Scientist: What surface of the Lactobacillaceae phage head-tail adapter protein does this antibody Fv cover? Here are the sequences.

Target: MKTTYKRPTTSSGDLRTPIAFYRMTENEGIEPGEMLTEPLFECLSQAYAPSNKDNAILETHGVKRGVTVKIRDTRGGFFPKNNDGAVIDDYRYQNVHGENIVWNVVDVRPDFEDDRFIVVVLGESE

Starting design: VH: QITLKESGPTLVKPTQTLTLTCTVSGFSLTDNIFHWIRQPPGKALEWLGVIYYTGNKSYNAAFMSRLTITKDNSKNQVVLTMNNMDPVDTATYYCARLDFTTETLAYWGQGTLVTVSS VL: DIQMTQSPSSLSASVGDRVTITCKASQDIFDFLAWYQQKPGKAPKLLIYDADSLETGVPDRFSGSGYGTDFTFTISSLQPEDIATYFCQQYLNFRATFGQGTKLEIK

Predicted structure:
């Protein structure tokens, strides 16, 4: 199988916005259920509406609202895991109180059109 | 044609505030990410800060107490303001645009030399 | 912030020589590393991105390698027009940081 990446022409239009991934672990100490305050990984992402495939995945997990993001593949470094938290630093992804929505990682797959990237399906946590 | 051009004073006295303007043409300011970088004569590049298309900002900790980056979408301008200038701030100041494909600083202005002296 | 330590600070070599410059990151930056060439009085020019990918229009005598924290930039056969200062830069996060630079001169 051959990689056929072509570098796209540089232009405006492909918005990139910061994203941070967090461990959503229970604190086994005094206060269970707390999210860690330091991110696991920060990078630039391209955020867009879920595809029909992504919506089907979200429905399987009982999630009605989602966002799909594309991030660089780190080639063995950081890899998002299901139920990791994610925060997109963009006003379009804020709740009614102006706070950034905390998303959960629902699915991760390679970007078959550009193998430098991975695709992460995010679902809104309750 | 895509261009970035820095403009502003070339001579500033100690303690004064520097204001530099990066005027962009050939692309939308609102959809892009811009950095300010400076280079003292004969020395390394120093990253000053970044402004996102959302208006969010991030600054080099060494400068954050006296540094402000803003943008004016109506004028296609990104503006650097640096308070309390000192002779050690003498440098060529560059604005640069992020290339979204490579995520590198592929587009630079020509730079403007700012001299800080009595 | 991620510190980038570049060596050597200056280098003198003859036309046709193989030149090697190294860059070390204070933490894992995977392959999020670029190399720039800067000629006197000019803005930096991107040569290499993703540690080892050649920018369009850059001669193939330029190359890069590395992953994680240790990176190498190589000119396979030095040409007179390669007199410049070379910088590495990390872009893992949106807070770009640069190496100190390597000033390259011809003997």
């Amino acid at each position: 199988m051959k990689t056929t990446y072509k570098r796209p022409t540089t232009s405006s239009g492909d918005l990139r916005t910061p994203i941070a991934f967090y461990r959503m672990t229970e604190n086994e100490g005094i206060e269970p259920g707390e999210m860690l305050t330091e991110p696991l990984f920060e990078c630039l992402s391209q955020a867009y509406a879920p595809s029909n495939k992504d919506n089907a995945i979200l429905e399987t997990h009982g999630v009605k609202r989602g966002v799909t993001v594309k991030i660089r593949d780190t080639r063995g470094g950081f890899f998002p895991k299901n139920n990791d938290g994610a925060v997109i630093d963009d006003y379009r992804y804020q709740n009614v109180h102006g706070e950034n929505i905390v998303w959960n990682v629902v699915d991760v797959r390679p970007d078959f059109e550009d193998d430098r990237f991975i695709v992460v399906v995010l679902g809104e946590s309750e | 044609q895509i261009t970035l051009k820095e403009s502003g004073p070339t001579l500033v006295k100690p303690t004064q505030t520097l204001t530099l303007t990066c005027t962009v043409s050939g692309f939308s300011l609102t959809d892009n990410i811009f950095h300010w970088i400076r280079q003292p004569p004969g020395k390394a590049l120093e990253w000053l800060g970044v402004i996102y298309y959302t208006g969010n900002k991030s600054y080099n900790a060494a400068f954050m107490s006296r540094l402000t980056i803003t943008k004016d979408n109506s004028k296609n301008q990104v503006v650097l303001t640096m308070n309390n200038m000192d002779p050690v701030d003498t440098a060529t100041y560059y604005c640069a645009r992020l290339d979204f494909t490579t995520e590198t600083l592929a587009y630079w202005g020509q730079g403007t030399l700012v001299t800080v002296s009595s | 912030d991620i510190q980038m330590t570049q060596s050597p600070s200056s280098l003198s070599a003859s036309v046709g020589d193989r030149v090697t410059i190294t860059c070390k990151a204070s933490q894992d930056i995977f392959d999020f590393l670029a190399w720039y060439q800067q000629k006197p009085g000019k803005a930096p020019k991107l040569l290499i991105y993703d540690a080892d990918s050649l920018e369009t229009g850059v001669p193939d005598r330029f190359s890069g390698s590395g992953y994680g924290t240790d990176f190498t930039f190589t000119i396979s056969s030095l040409q007179p027009e390669d007199i410049a200062t070379y910088f590495c830069q990390q872009y893992l996060n949106f807070r770009a940081t640069f190496g100190q630079g390597t000033k390259l001169e011809i003997k």

Colleague: It covers strands and loops where Arg7, Arg16, Arg72, Arg75 and Arg116 accompany hydrophobic Leu15, Pro18, Phe41 and Leu44 and acidic Glu42, Asp89 and Asp90. All structures and binding effects here are computed, not measured. Numbering runs sequentially along each chain. Antibody residues are marked VH or VL, and the rest are the target's.

Scientist: With the starting design as the reference, what does VL L92N do?

Colleague: VL Leu92 rests against Phe41. The mutant is expected to be a far weaker binder. It has no reliable pose, but a polar amide probably suits that aromatic ring poorly.

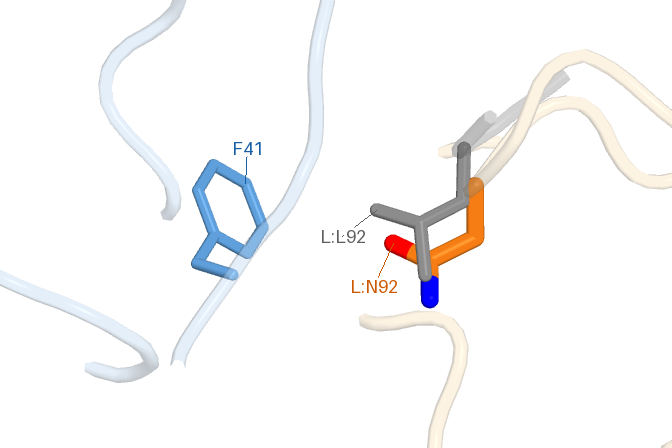
VL L92N is overlaid on the reference pose near Phe41, with the old side chain gray, the new orange and the target blue. Each close-up shows one of several predicted models, with close polar atoms joined by dashes; the text counts only contacts that most of the models share.

Scientist: What about VH D31G + Y53R?

Colleague: Both original residues touch Leu15, and VH Tyr53 hydrogen-bonds to Asp90 and Arg92. A weaker binder is expected. With no trustworthy pose and two mutations together, the cause stays open.

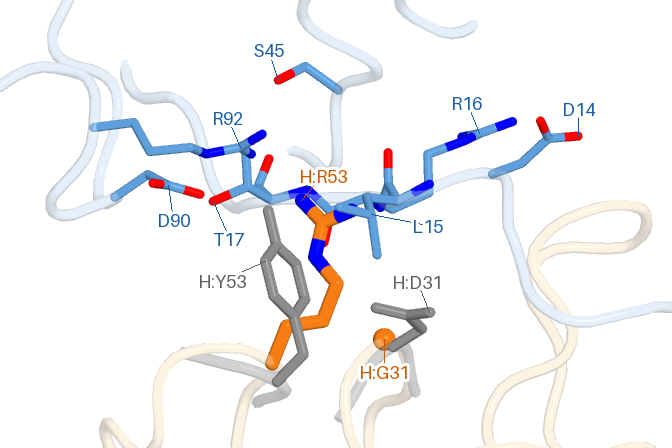
VH D31G + Y53R is overlaid on the reference pose near Leu15, Asp90 and Arg92.

Scientist: And VH T101D?

Colleague: VH Thr101, in CDR-H3, hydrogen-bonds to Arg116 through its backbone. This design is expected to be a stronger binder and becomes the reference. That bond persists, the pose shifts, and VL Phe94 reaches Cys43. An acid may suit the nearby arginines, though the contacts don't establish that.

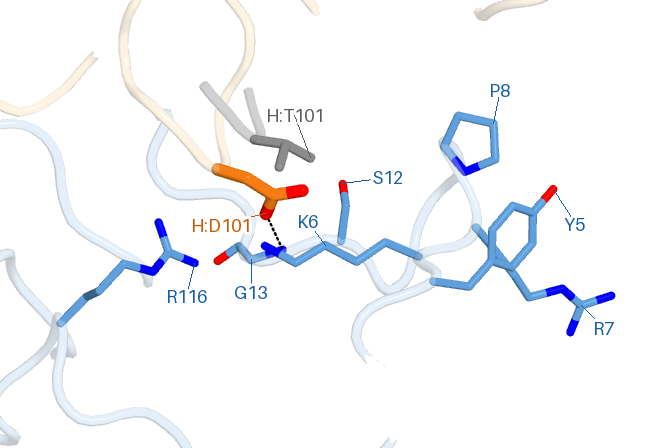
VH T101D is shown with Arg7, Gly13 and Arg116.

Scientist: How does VH S58R fare?

Colleague: VH Ser58, in CDR-H2, has no lasting target contact. The prediction is a far stronger binder, so the mutation is carried forward. The arginine only grazes Glu42 and Asp89, but attraction to their negative charges may help. Elsewhere, VH Phe100 gains a backbone-to-backbone hydrogen bond with Leu15.

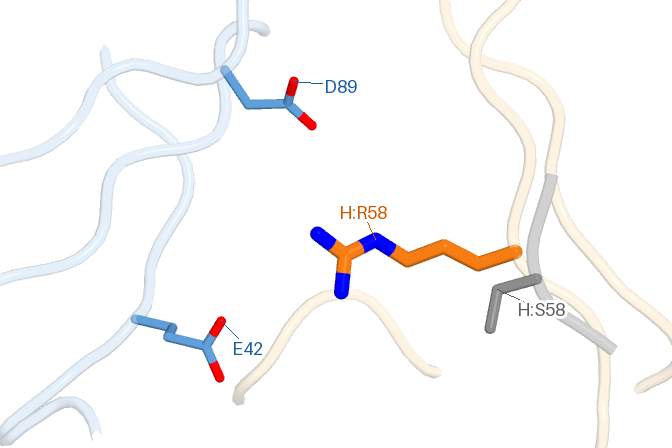
VH S58R is shown with Glu42 and Asp89.

Scientist: What happens with VH Y53Q + D101L?

Colleague: VH Tyr53 now lies against Arg16 and hydrogen-bonds to Thr17 and Asp90. VH Asp101 bonds to Gly13's backbone and forms a salt bridge with Arg116, though it sits near like-charged Asp114. The pair is expected to give a weaker binder. Glutamine contacts only Arg16, and leucine keeps just the backbone bond to Arg116. Lost polar contacts at either site could be responsible.

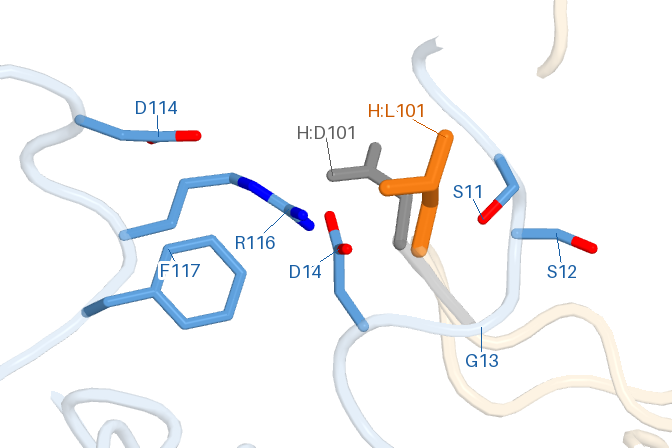
VH D101L is shown with Gly13, Asp114 and Arg116.

Scientist: And VL D50E?

Colleague: VL Asp50, in CDR-L2, pairs with Arg72 and bonds through its backbone to Arg75. Predicted binding is about the same, so the reference stays. Glutamate bridges both Arg72 and Arg116 but loses the Arg75 bond, perhaps an even trade.

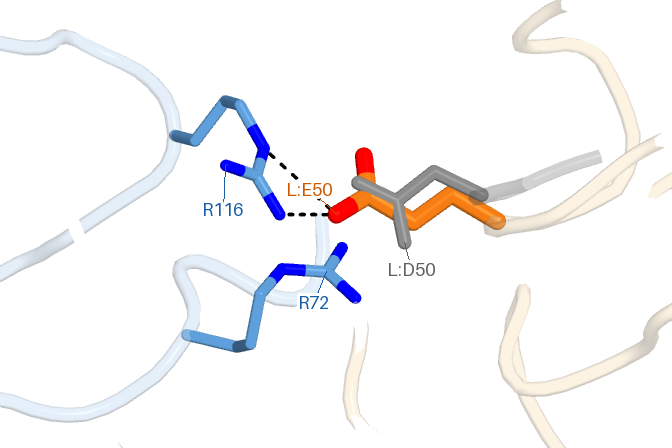
VL D50E is shown with Arg72 and Arg116.

Scientist: What does VH R58H do?

Colleague: VH Arg58 brushes Glu42 and Asp89. With histidine, the design is expected to be a far weaker binder. It skims only Asp89, and the backbone bond between VH Phe100 and Leu15 disappears. Shorter and mostly neutral, histidine probably cannot supply the same attraction.

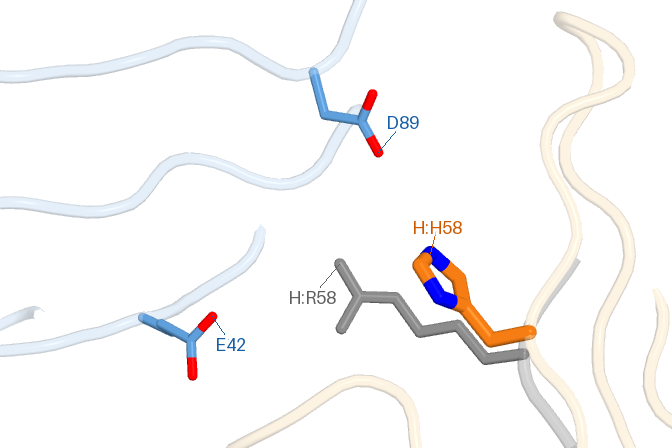
VH R58H is shown with Glu42 and Asp89.

Scientist: How about VH Y52W + VL F94H?

Colleague: Both original rings touch Pro18, and VL Phe94 also covers Glu42, Cys43 and Leu44. A weaker binder is predicted. The replacements keep those partners, while some hydrogen bonds change elsewhere. Histidine may be too polar here, or tryptophan too bulky, but their effects can't be separated.

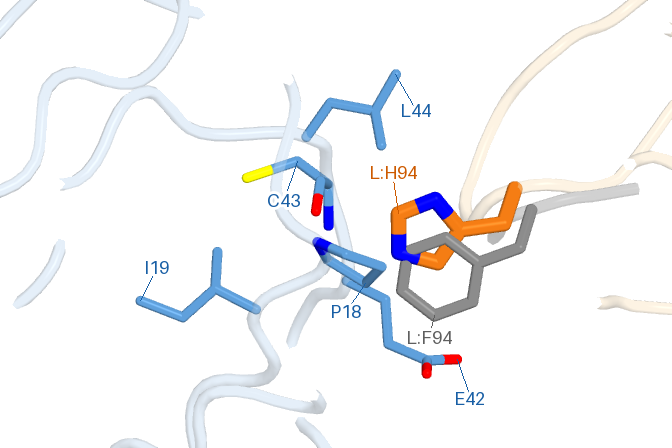
VL F94H is shown with Pro18, Glu42, Cys43 and Leu44.

Scientist: And VH E103R + VL Y49F?

Colleague: VH Glu103 lies against Leu15 and Leu44, while framework VL Tyr49 just reaches Arg116. This is expected to be a far weaker binder. The phenylalanine meets Tyr5, the new arginine sits near Arg72 and Arg116, and CDR-H3 loses backbone bonds to Leu15 and Arg116. Charge repulsion is plausible, though neither mutation appears alone.

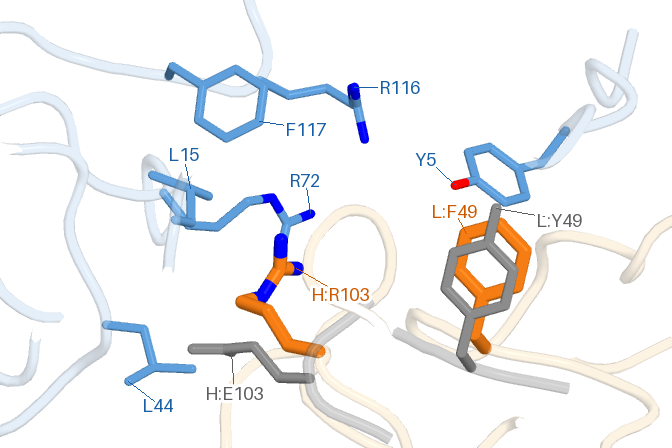
VH E103R + VL Y49F is shown with Tyr5, Arg72 and Arg116.

Scientist: What comes of VH F100L?

Colleague: VH Phe100 contacts Asp14, Leu15 and Arg16. Expected binding hardly changes. Leucine still touches Asp14 and Arg16 and keeps the backbone bond to Leu15, suggesting the ring is dispensable.

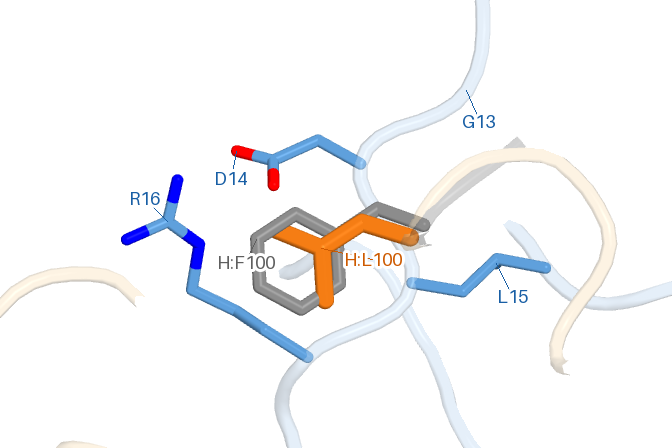
VH F100L is shown with Asp14, Leu15 and Arg16.

Scientist: And VH R58M?

Colleague: This again replaces the arginine at the edge of Glu42 and Asp89. A far weaker binder is expected. The pose shifts, and methionine makes only glancing contact with Glu42. It is long but neutral, so along with serine and histidine it points to charge as arginine's likely advantage.

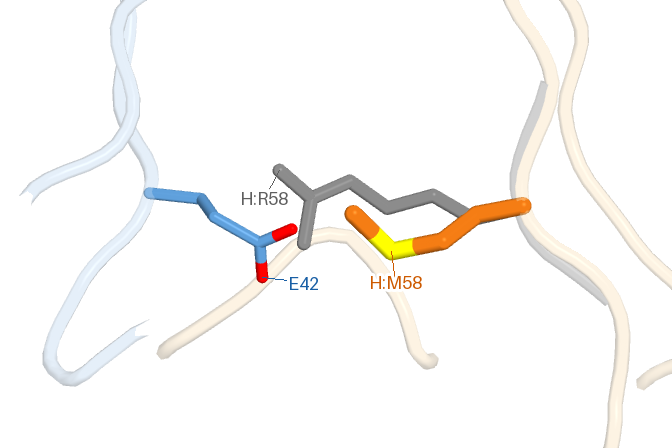
VH R58M is shown near Glu42, with the reference overlaid on the new pose.

Scientist: What about VH D101Y + VL F94M?

Colleague: VH Asp101 engages Gly13 and Arg116 close to Asp114, and VL Phe94 covers the patch around Pro18. This design is expected to be a stronger binder and becomes the reference. Tyrosine nestles against Tyr5, Pro8, Asp114, Arg116 and Phe117, hydrogen-bonding to Asp114 and keeping the backbone bond to Arg116. Methionine retains phenylalanine's partners, while VH Asp99 and VL Glu55 gain salt bridges to Arg7. Broader packing and relief of repulsion may explain the gain, but neither mutation can take sole credit.

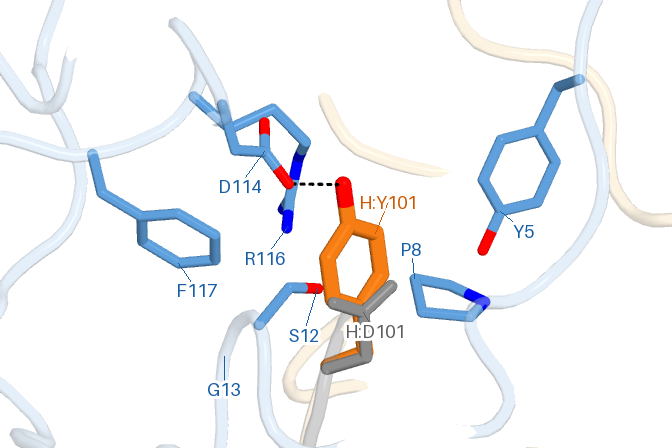
VH D101Y is shown with Tyr5, Pro8, Asp114, Arg116 and Phe117.

Scientist: How does VL D50Y fare?

Colleague: VL Asp50 now bridges Arg72 and Arg116. The prediction is a comparable binder. Tyrosine gives up both salt bridges and leans on Arg72. That packing, with rearranged CDR-H2 contacts, may compensate.

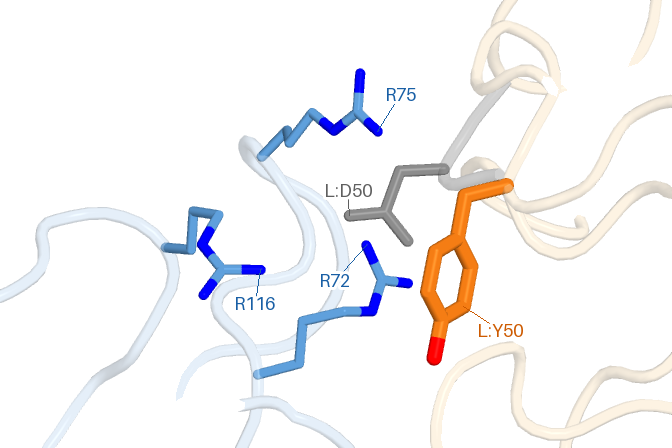
VL D50Y is shown with Arg72, Arg75 and Arg116.

Scientist: And VL L54I?

Colleague: VL Leu54, in CDR-L2, scarcely reaches Tyr5. No real change in binding is expected. Isoleucine makes no persistent contact, so the position seems peripheral.

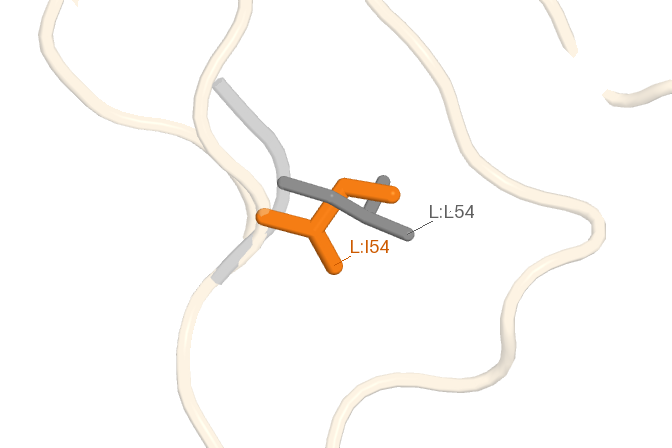
VL L54I is shown with no target residue close enough to draw.

Scientist: What does VH F100Q do?

Colleague: VH Phe100 still lies along Asp14, Leu15 and Arg16. The mutant is expected to bind about as well. Glutamine touches Gly13, Leu15 and Arg16 and, like leucine, preserves the backbone bond, which probably matters more than the side chain.

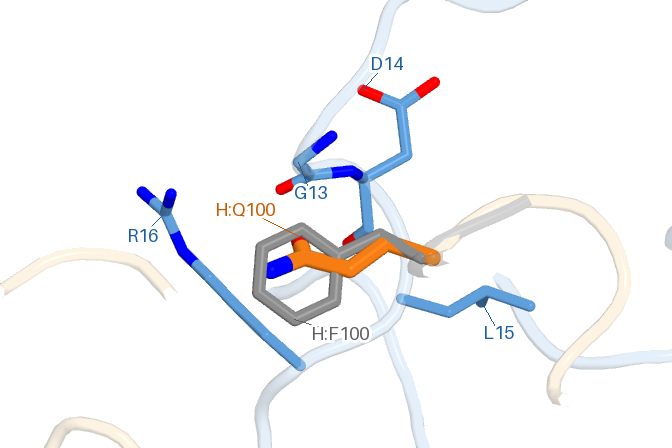
VH F100Q is shown with Gly13, Leu15 and Arg16.

Scientist: And VL T56N?

Colleague: VL Thr56 lightly brushes Tyr5, Lys6 and Arg7. Predicted binding stays level. Asparagine settles against Lys6 while VH Tyr101 loses touch with Tyr5. This edge apparently accepts either small polar residue.

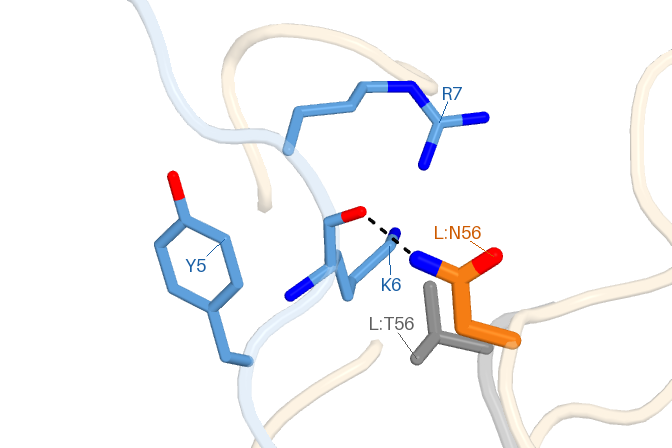
VL T56N is shown with Tyr5, Lys6 and Arg7.

Scientist: Which design comes out best overall?

Colleague: The one carrying VH S58R + VH T101Y + VL F94M, which is expected to be a far stronger binder than the start and has a confidently modelled interface.

Its sequence: VH: QITLKESGPTLVKPTQTLTLTCTVSGFSLTDNIFHWIRQPPGKALEWLGVIYYTGNKRYNAAFMSRLTITKDNSKNQVVLTMNNMDPVDTATYYCARLDFYTETLAYWGQGTLVTVSS VL: DIQMTQSPSSLSASVGDRVTITCKASQDIFDFLAWYQQKPGKAPKLLIYDADSLETGVPDRFSGSGYGTDFTFTISSLQPEDIATYFCQQYLNMRATFGQGTKLEIK

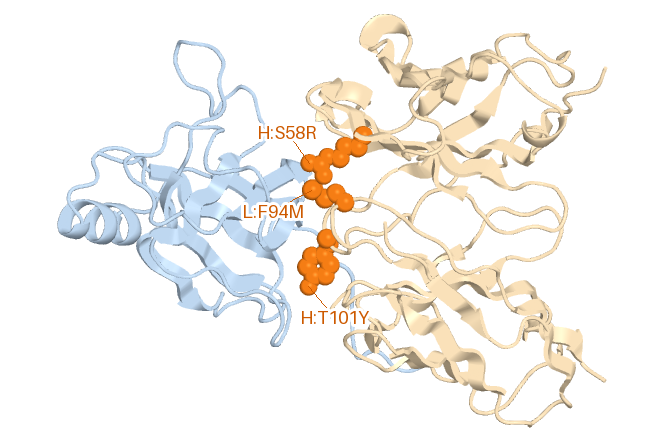
The whole complex shows the target in pale blue and the binder in pale orange, with side chains that differ from the start as orange spheres.

Scientist: So what does this target want from a binder?

Colleague: The predictions most clearly favor arginine at VH 58, which forms a salt bridge with Glu42 in the best design, and hydrophobic leucine at VL 92 against Phe41. They also favor VH Tyr101 among Pro8, Asp114 and Phe117, together with VL Met94 over Pro18 and Leu44. VH Tyr53 seems worth keeping near Thr17 and Asp90, although its replacements appear only in pairs.

In the model, acids meet the target's arginines: VH Asp99 and VL Glu55 face Arg7, and VL Asp31 faces Arg72 and Arg75. VL 50, 54 and 56 tolerate the substitutions tried, as does VH 100, where the backbone bond to Leu15 survives. The predictions argue against a neutral residue at VH 58 or a polar one at VL 92 and, less certainly, against histidine at VL 94 or positive charge at VH 103.